The patch this binder covered on its target, a phosphoesterase from Pseudomonadota, was made of exposed strands, a short helical stretch and the loop leading out of it. The binder, a miniprotein of 67 residues, laid its first strand alongside one of the target's, pairing backbone to backbone, and brought a proline-rich loop up beside it.

Target sequence: MPDNLRVVIVSDTHGELDERIAREAVASDLVVHAGDVGSREVLDALQPRAGRLIAVRGNNDVREKWHAGDWNLLDSLPWETRVTLPGGDLVVVHGHHYGNPGRCHARMRRDFSDARLVVYGHSHRECADRLGSPWILNPGAAGRVRTFGGPSFSLLMVRGSRWQVETRRFPLLQGTPAGKRRRAARV

Starting binder: MKKPKGWELIQRNRYRDDSKNPKPFPPLGPLNSKDVEVKPTPRKVKEGGKIRYIITVYIFRRKRRRR

Modelled complex:
Amino acid sequence: MPDNLRVVIVSDTHGELDERIAREAVASDLVVHAGDVGSREVLDALQPRAGRLIAVRGNNDVREKWHAGDWNLLDSLPWETRVTLPGGDLVVVHGHHYGNPGRCHARMRRDFSDARLVVYGHSHRECADRLGSPWILNPGAAGRVRTFGGPSFSLLMVRGSRWQVETRRFPLLQGTPAGKRRRAARV
Amino acid sequence: MKKPKGWELIQRNRYRDDSKNPKPFPPLGPLNSKDVEVKPTPRKVKEGGKIRYIITVYIFRRKRRRR
Repeated sequence: MPDNLRVVIVSDTHGELDERIAREAVASDLVVHAGDVGSREVLDALQPRAGRLIAVRGNNDVREKWHAGDWNLLDSLPWETRVTLPGGDLVVVHGHHYGNPGRCHARMRRDFSDARLVVYGHSHRECADRLGSPWILNPGAAGRVRTFGGPSFSLLMVRGSRWQVETRRFPLLQGTPAGKRRRAARV
Repeated sequence: MKKPKGWELIQRNRYRDDSKNPKPFPPLGPLNSKDVEVKPTPRKVKEGGKIRYIITVYIFRRKRRRR
């Protein structure tokens, strides 16, 4: 059974992780955060009990926005990571270096043509683009605010060399700042 | 980058830095074991007249043996 992996994929928490998503992460073999983490506390809450946690640096993951005592951890976040899994490579970037949303999938496919899946974030909008190789996936935003229709995450199930991907969305919890939060929370 | 004999590449991280020496904090719990080797490889680039580095960190795991 070493070829069976449960991979939880999150992004754009901005310092606050939805607790329902945190419960999924703790039980997984691998957690991937596609950037704009926002704090050490998010990474602590994502740490799987018996697995690995991998995170990349987003455009809002800067010293000015992180607690100064955590700057060494912040500086350790790579701009890009590639993880070897059964069946192929998973690439993770935040996506802010790939330009306009209308062209970023094509650019990622050019740069990562030998990957099986590319995961990115930045836009806070979930998508699963299976129209080419690699597949391109955005899990949406996993925080408590600045989501489009509630927090979401993606699940990658690796079974031997077969991969299945799905995205799950949770309803907003009572007390989530929705009314005033109609402001455009653009990233 | 040449893979060490008896090891397998499990992860490759890329950093953008003003120096050749990335921070030593990979966010990988079990990668502190004797069965893990980390090899940084810097490459110099020029951006707007300033020298920066793209640093690729290769992370290898010793191939498992049945005990």

Every structure and effect described here came from a computational prediction of the interface, and none was measured. Each candidate was built on the best binder so far, the working design, and compared with it.

The first candidate changed the binder's Arg14 to Val and Pro30 to Glu, and was predicted to bind about as strongly as the start. In the strand, valine gave up a salt bridge to the target's Glu80 but still packed against it and kept the backbone hydrogen bonds to Trp79 and Glu80. In the loop, glutamate lost proline's contact with the target's Arg52 and found no stable partner. The starting sequence remained the working design.

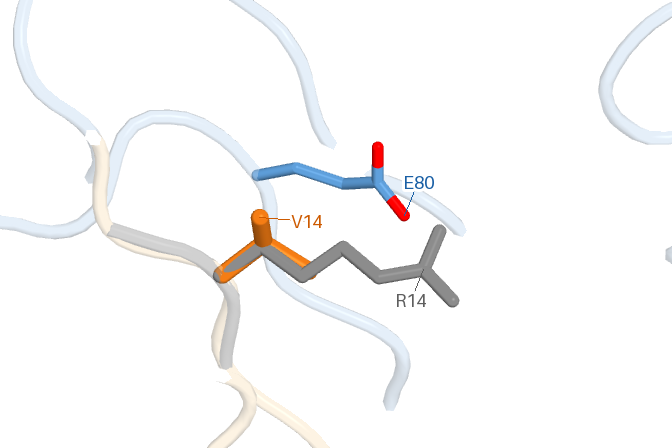
Arg14 to Val beside Glu80, with the old side chain gray, the new one orange and the target blue, as in all the close-ups. Here and below, any dashes link polar atoms that lie close in one sampled model; only those that persist from model to model count as bonds in the text.

Substituting Pro30 to Leu alone preserved predicted binding. Leucine only grazed the target's Arg52, where proline had rested, so that contact seemed to be worth little. The substitution was not kept.

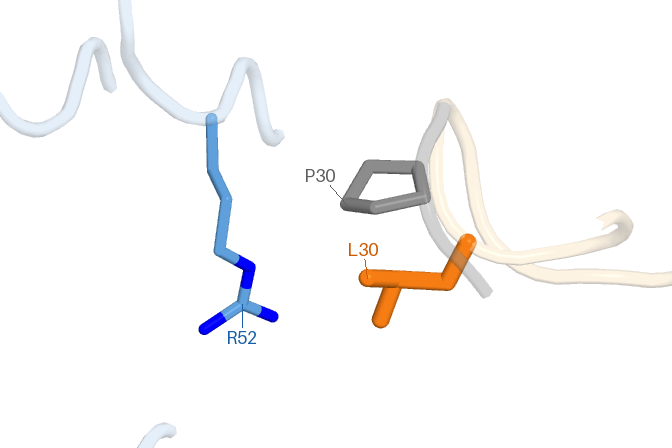
Pro30 to Leu near the target's Arg52, with the old binder laid onto the new pose.

With Phe25 to Tyr, the binder was expected to hold the target about as firmly. This loop position sat at the fringe of the interface: phenylalanine brushed the target's Ser76, and tyrosine brushed Asp75. The added hydroxyl made no hydrogen bond to the target, and the working design stood.

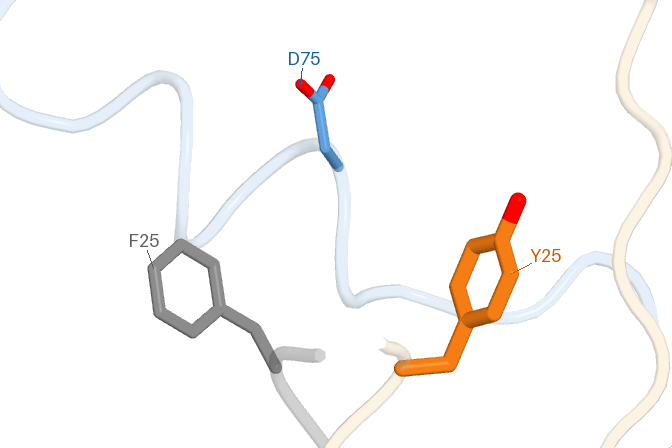
Phe25 to Tyr near the target's Asp75.

The candidate carrying Arg16 to Leu and Lys23 to Pro showed a gain in predicted affinity. Leucine took over arginine's packing against the target's Trp79, a natural partner for a nonpolar side chain. Proline at 23 gave up most of lysine's contact with the target's Asp75, but also removed a positive charge from near its Arg63. Along the loop, the binder's Pro24 now settled against Asn72 and Asp75, and Pro27 against Leu73. Less repulsion and a stiffer loop may have helped, though neither substitution was tested alone. Both went into the working design.

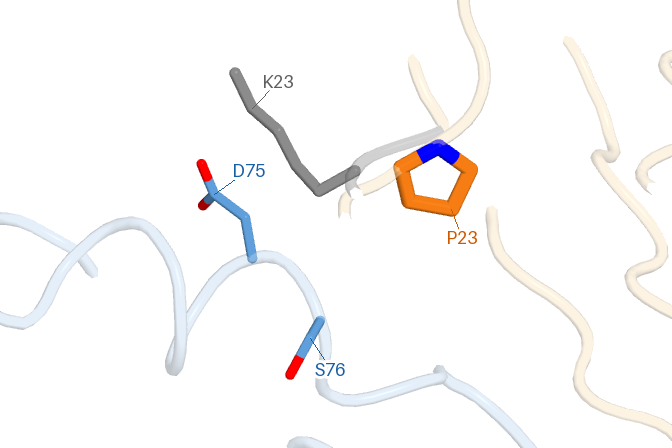
Lys23 to Pro with the target's Asp75 and Ser76.

Arg14 to Trp gave a variant predicted to bind about as strongly as this new working design. Tryptophan kept the backbone pairing and spread across the target's Glu80, Thr81 and Arg82. Both its own position and the binder's Arg12 lost their salt bridges to Glu80, while Arg12 found another with the target's Asp89. The exchanges apparently balanced out, and arginine stayed.

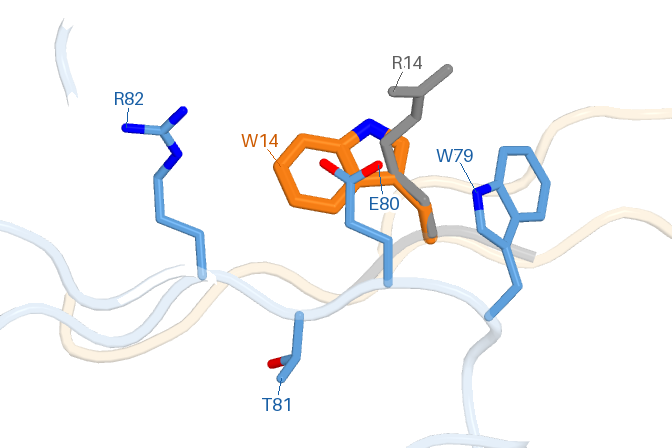
Arg14 to Trp with the target's Trp79, Glu80, Thr81 and Arg82.

Changing Tyr15 to Ala loosened predicted binding. The tyrosine, near the end of the binder's strand, had lain across the target's Ser76, Leu77 and Pro78 and hydrogen-bonded to the Ser76 backbone. Alanine's methyl group could only skim Pro78 and Trp79, and the binder's Pro24 also came away from Asn72 and Asp75. The tyrosine, which was retained, thus appeared to grip the target and help seat the neighboring loop.

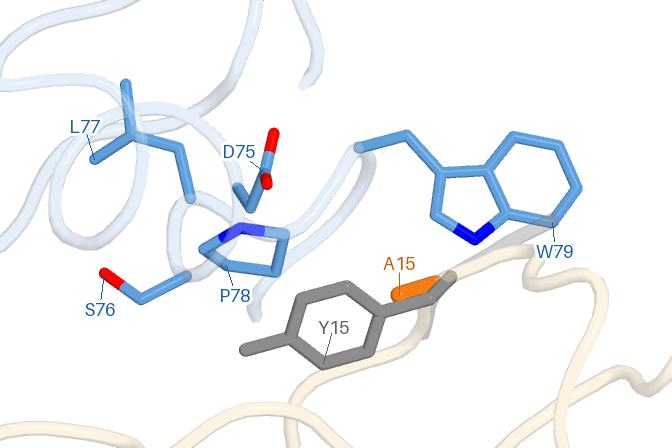
Tyr15 to Ala beside target residues Asp75 through Trp79.

With Gln11 to Arg and Tyr15 to His, the modelled binder held the target far less firmly. Glutamine, in the strand, had hydrogen-bonded to the target's Arg52 and Thr81. Arginine lost those bonds and put a positive charge next to Arg52, a likely source of repulsion. Histidine kept the bond to the Ser76 backbone, but its smaller ring packed only against Pro78. Either change could have contributed, and both were dropped.

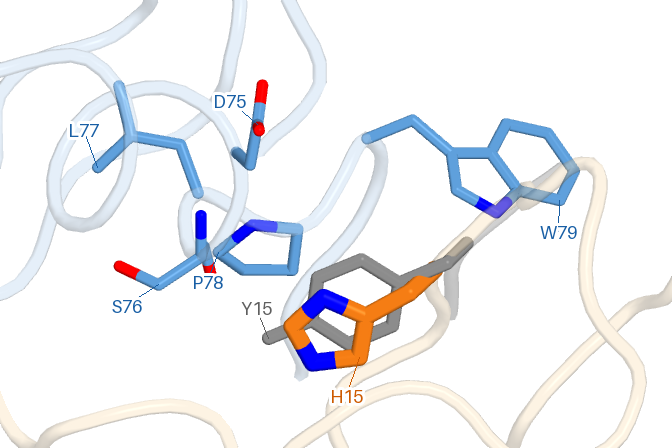
Tyr15 to His beside target residues Asp75 through Trp79.

The binder carrying Leu9 to Tyr and Arg14 to Lys showed a large loss of predicted affinity. Lysine reproduced arginine's contacts, including the salt bridge to the target's Glu80. Tyrosine, at the other end of the paired strand, lost leucine's backbone hydrogen bond to the target's Thr84, and the binder's Pro24 and Pro27 lost contacts with the helical stretch. That cast suspicion on the tyrosine, although it was never tried alone. Neither was kept.

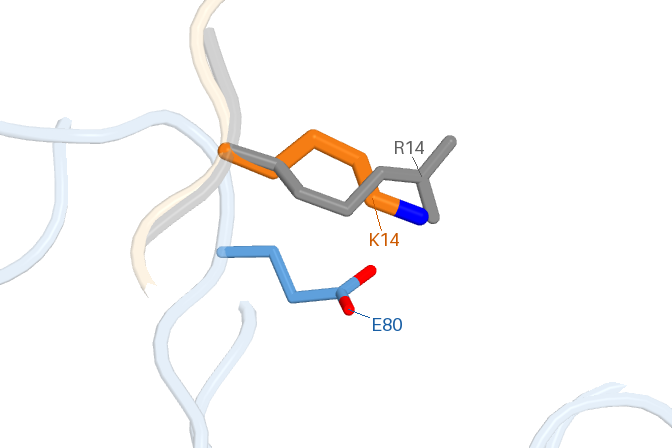
Arg14 to Lys next to the target's Glu80.

The Asn13 to His variant was predicted to bind far more weakly and was set aside. At its own position in mid-strand, little seemed amiss: like asparagine, histidine packed against the target's Pro78 and hydrogen-bonded to Thr81. But the binder's Gln11 lost its hold on Arg52 and Ile54, and Pro24 left Asn72. The ring may have been too bulky to fit without disturbing its neighbors.

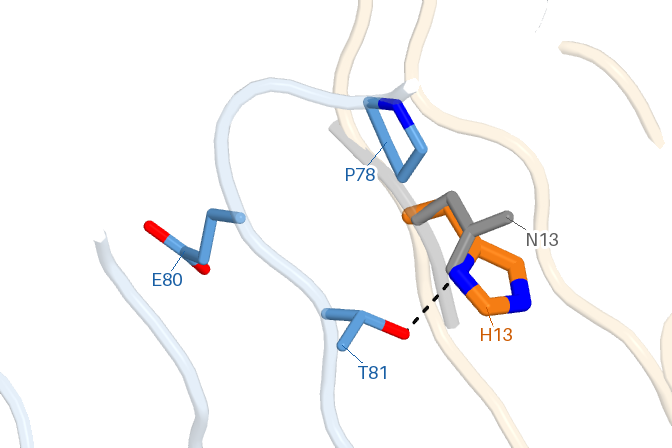
Asn13 to His among the target's Pro78, Glu80 and Thr81.

Introducing Gln11 to Phe and Tyr15 to Lys sharply loosened predicted binding. The binder could not be placed reliably, so there were no new contacts to read. Phenylalanine could not have supplied glutamine's side-chain hydrogen bonds to the target's Arg52 and Thr81, and lysine had no ring to lay over Pro78. The pair was discarded.

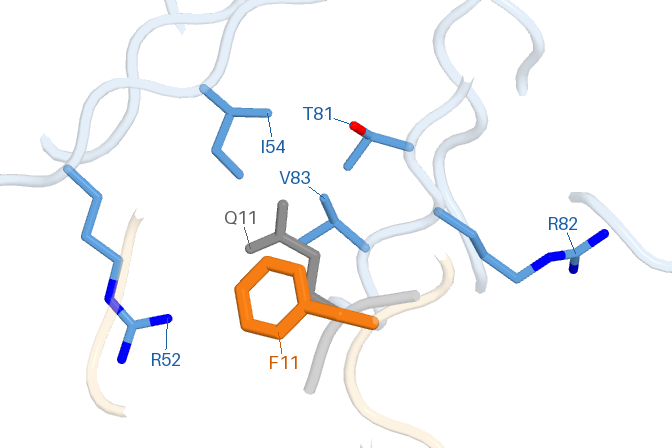
Gln11 to Phe with the target's Arg52, Ile54, Thr81, Arg82 and Val83.

With Arg12 to His and Arg14 to Lys, the binder was computed to hold on about as firmly. Histidine kept the backbone pairing and packing with the target's Arg82. It gave up a salt bridge to Glu80, but also eased the crowding of positive charges at Arg82 and added a backbone hydrogen bond to Thr81. Lysine again stood in for arginine at Glu80. The working design was unchanged.

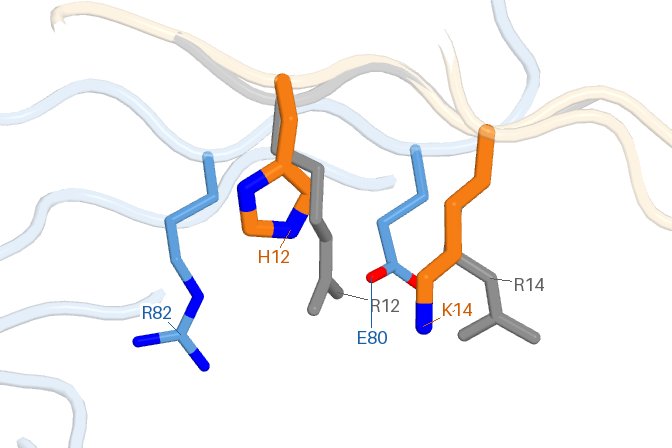
Arg12 to His and Arg14 to Lys with the target's Glu80 and Arg82.

The candidate combining Asn13 to Tyr with Arg14 to Lys showed a steep fall in predicted affinity. Tyrosine packed against the target's Pro78 and Thr81 but lost asparagine's hydrogen bond to Thr81, while lysine kept its salt bridge. Since lysine had just been tolerated in another pairing, a ring at 13 was the likelier cause, as it had been with histidine. Neither substitution was carried forward.

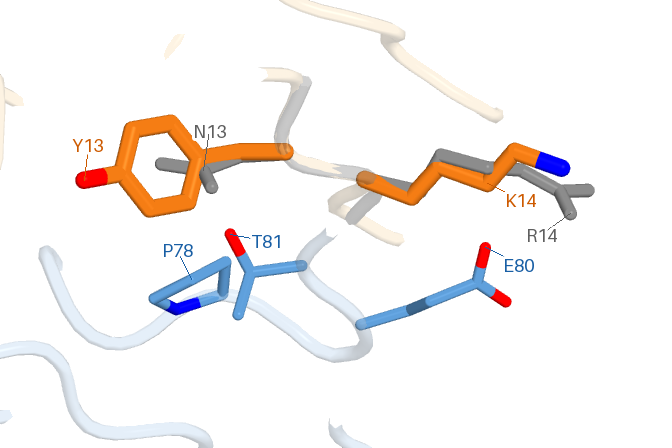
Asn13 to Tyr and Arg14 to Lys with the target's Pro78, Glu80 and Thr81.

The variant with Ile10 to Val and Arg14 to Phe was predicted to bind less strongly, and was dropped. Valine preserved the backbone pairing with the target's Thr84. The salt bridges from binder positions 12 and 14 to Glu80 disappeared, but tryptophan at 14 had shed those too without a net penalty. Pro24 also slipped off the target's Asn72 and Asp75, and the contacts did not reveal which substitution was responsible.

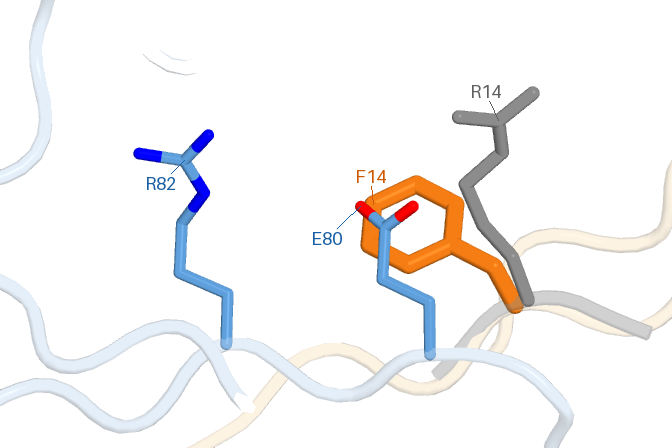
Arg14 to Phe with the target's Glu80 and Arg82.

Together, Ile10 to Gln and Arg14 to Tyr greatly weakened predicted binding and were discarded. No dependable bound structure emerged. Isoleucine favors a strand conformation more than glutamine does, so the pairing with the target's Thr84 may have suffered, but the tyrosine could not be ruled out.

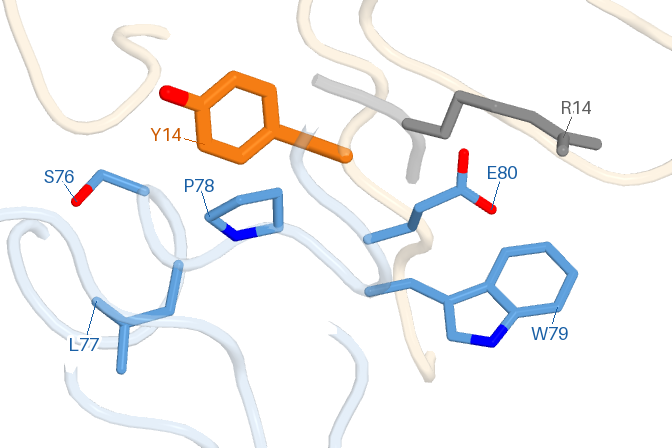
Arg14 to Tyr beside target residues Ser76 through Glu80, with the variant laid onto the earlier design's pose.

With Phe25 to Leu, the binder was predicted to hold the target more firmly. Like phenylalanine, leucine made only glancing contact with the target's Ser76, so the contacts did not explain the gain. A smaller, nonaromatic side chain may have suited the loop's shape better. Leu25 joined the working design.

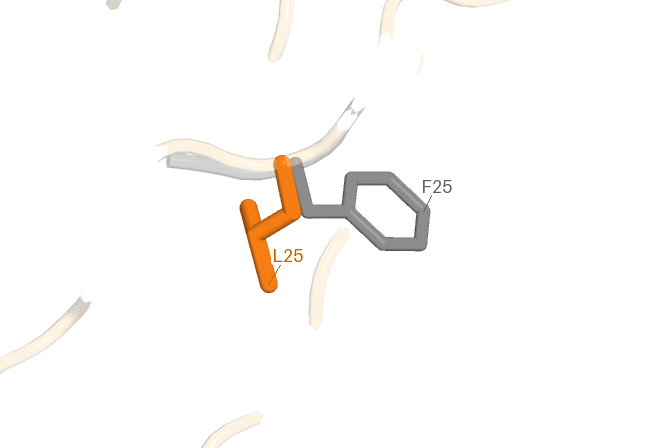
Phe25 to Leu, with no target residue close enough to be drawn.

Against that design, the binder carrying Tyr15 to Phe and Pro27 to Lys showed a loss of predicted affinity. Phenylalanine still covered the target's Ser76, Leu77 and Pro78, but had no hydroxyl to bond to the Ser76 backbone. Lysine abandoned proline's nonpolar contact with the target's Leu73, and the binder's Pro26 came off Ser76. The costs could not be separated, and neither change was kept.

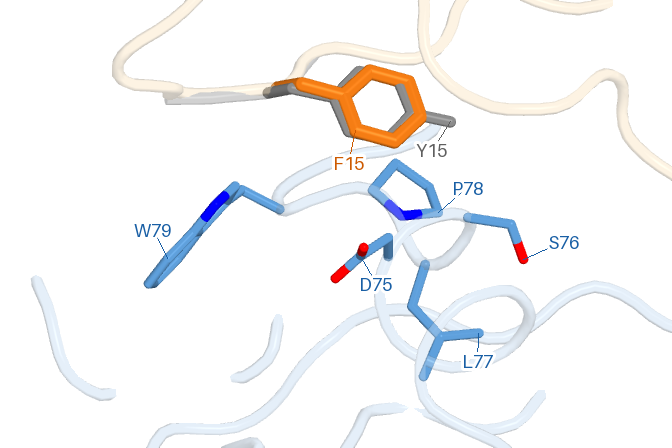
Tyr15 to Phe beside target residues Asp75 through Trp79.

Tyr15 to His with Pro24 to Val gave a variant expected to bind less strongly, and it was not adopted. This time histidine made no hydrogen bond to the target's Ser76 and packed only against Pro78. Valine kept just Ser76 of the patch that proline had covered, losing Asn72 and Asp75. Both substitutions thinned the contact around the target's helical stretch, which plausibly explained the decline.

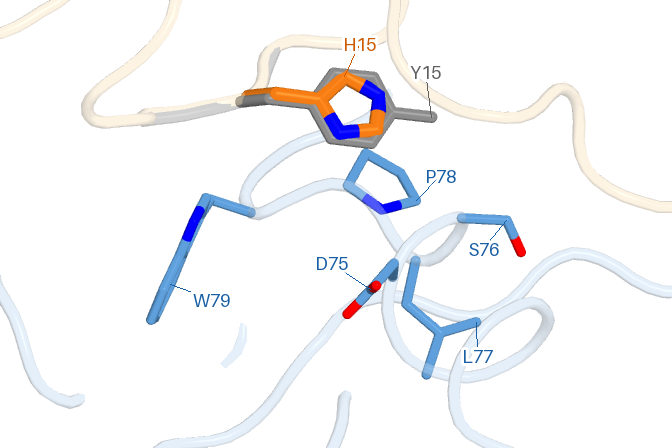
Tyr15 to His with target residues Asp75 through Trp79.

The best design overall therefore carried Arg16 to Leu, Lys23 to Pro and Phe25 to Leu. Its modelled interface was confident, and its predicted binding was far better than that of the start.

Final binder: MKKPKGWELIQRNRYLDDSKNPPPLPPLGPLNSKDVEVKPTPRKVKEGGKIRYIITVYIFRRKRRRR

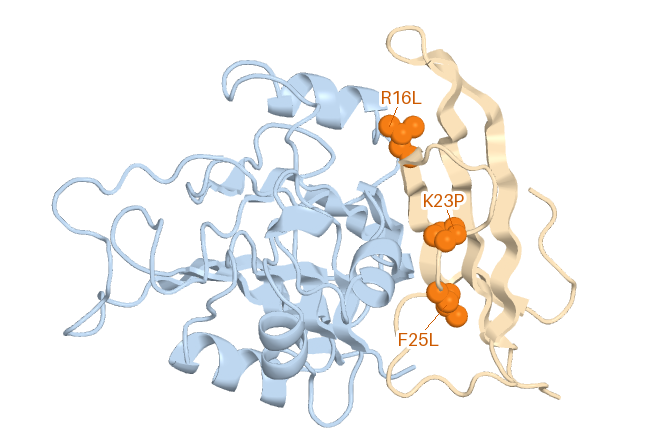
The whole final complex, with the target pale blue, the binder pale orange and the side chains that differ from the start as orange spheres.

For this target, the predictions favored a binder strand whose backbone paired with Trp79 through Thr84, with three side chains appearing to carry much of the interface. Position 11 suited a neutral, polar glutamine reaching the target's Arg52 and Thr81. Position 13 suited a compact asparagine beside Pro78 and Thr81, and position 15 a tyrosine, offering a ring for Ser76 through Pro78 and a hydroxyl for the Ser76 backbone. Leu9 and Ile10 were best left alone, though they were only changed alongside other residues. Positions 12, 14 and 30 were more forgiving, and the salt bridges to Glu80 looked dispensable.

The predictions also favored leucine at 16 against the target's Trp79, paired with proline at 23, along with leucine at 25 and prolines at 24 and 27 resting on the helical stretch. They argued against rings at 13, any tested replacement of Tyr15 and, more tentatively, positive charge near the target's Arg52 or Arg63.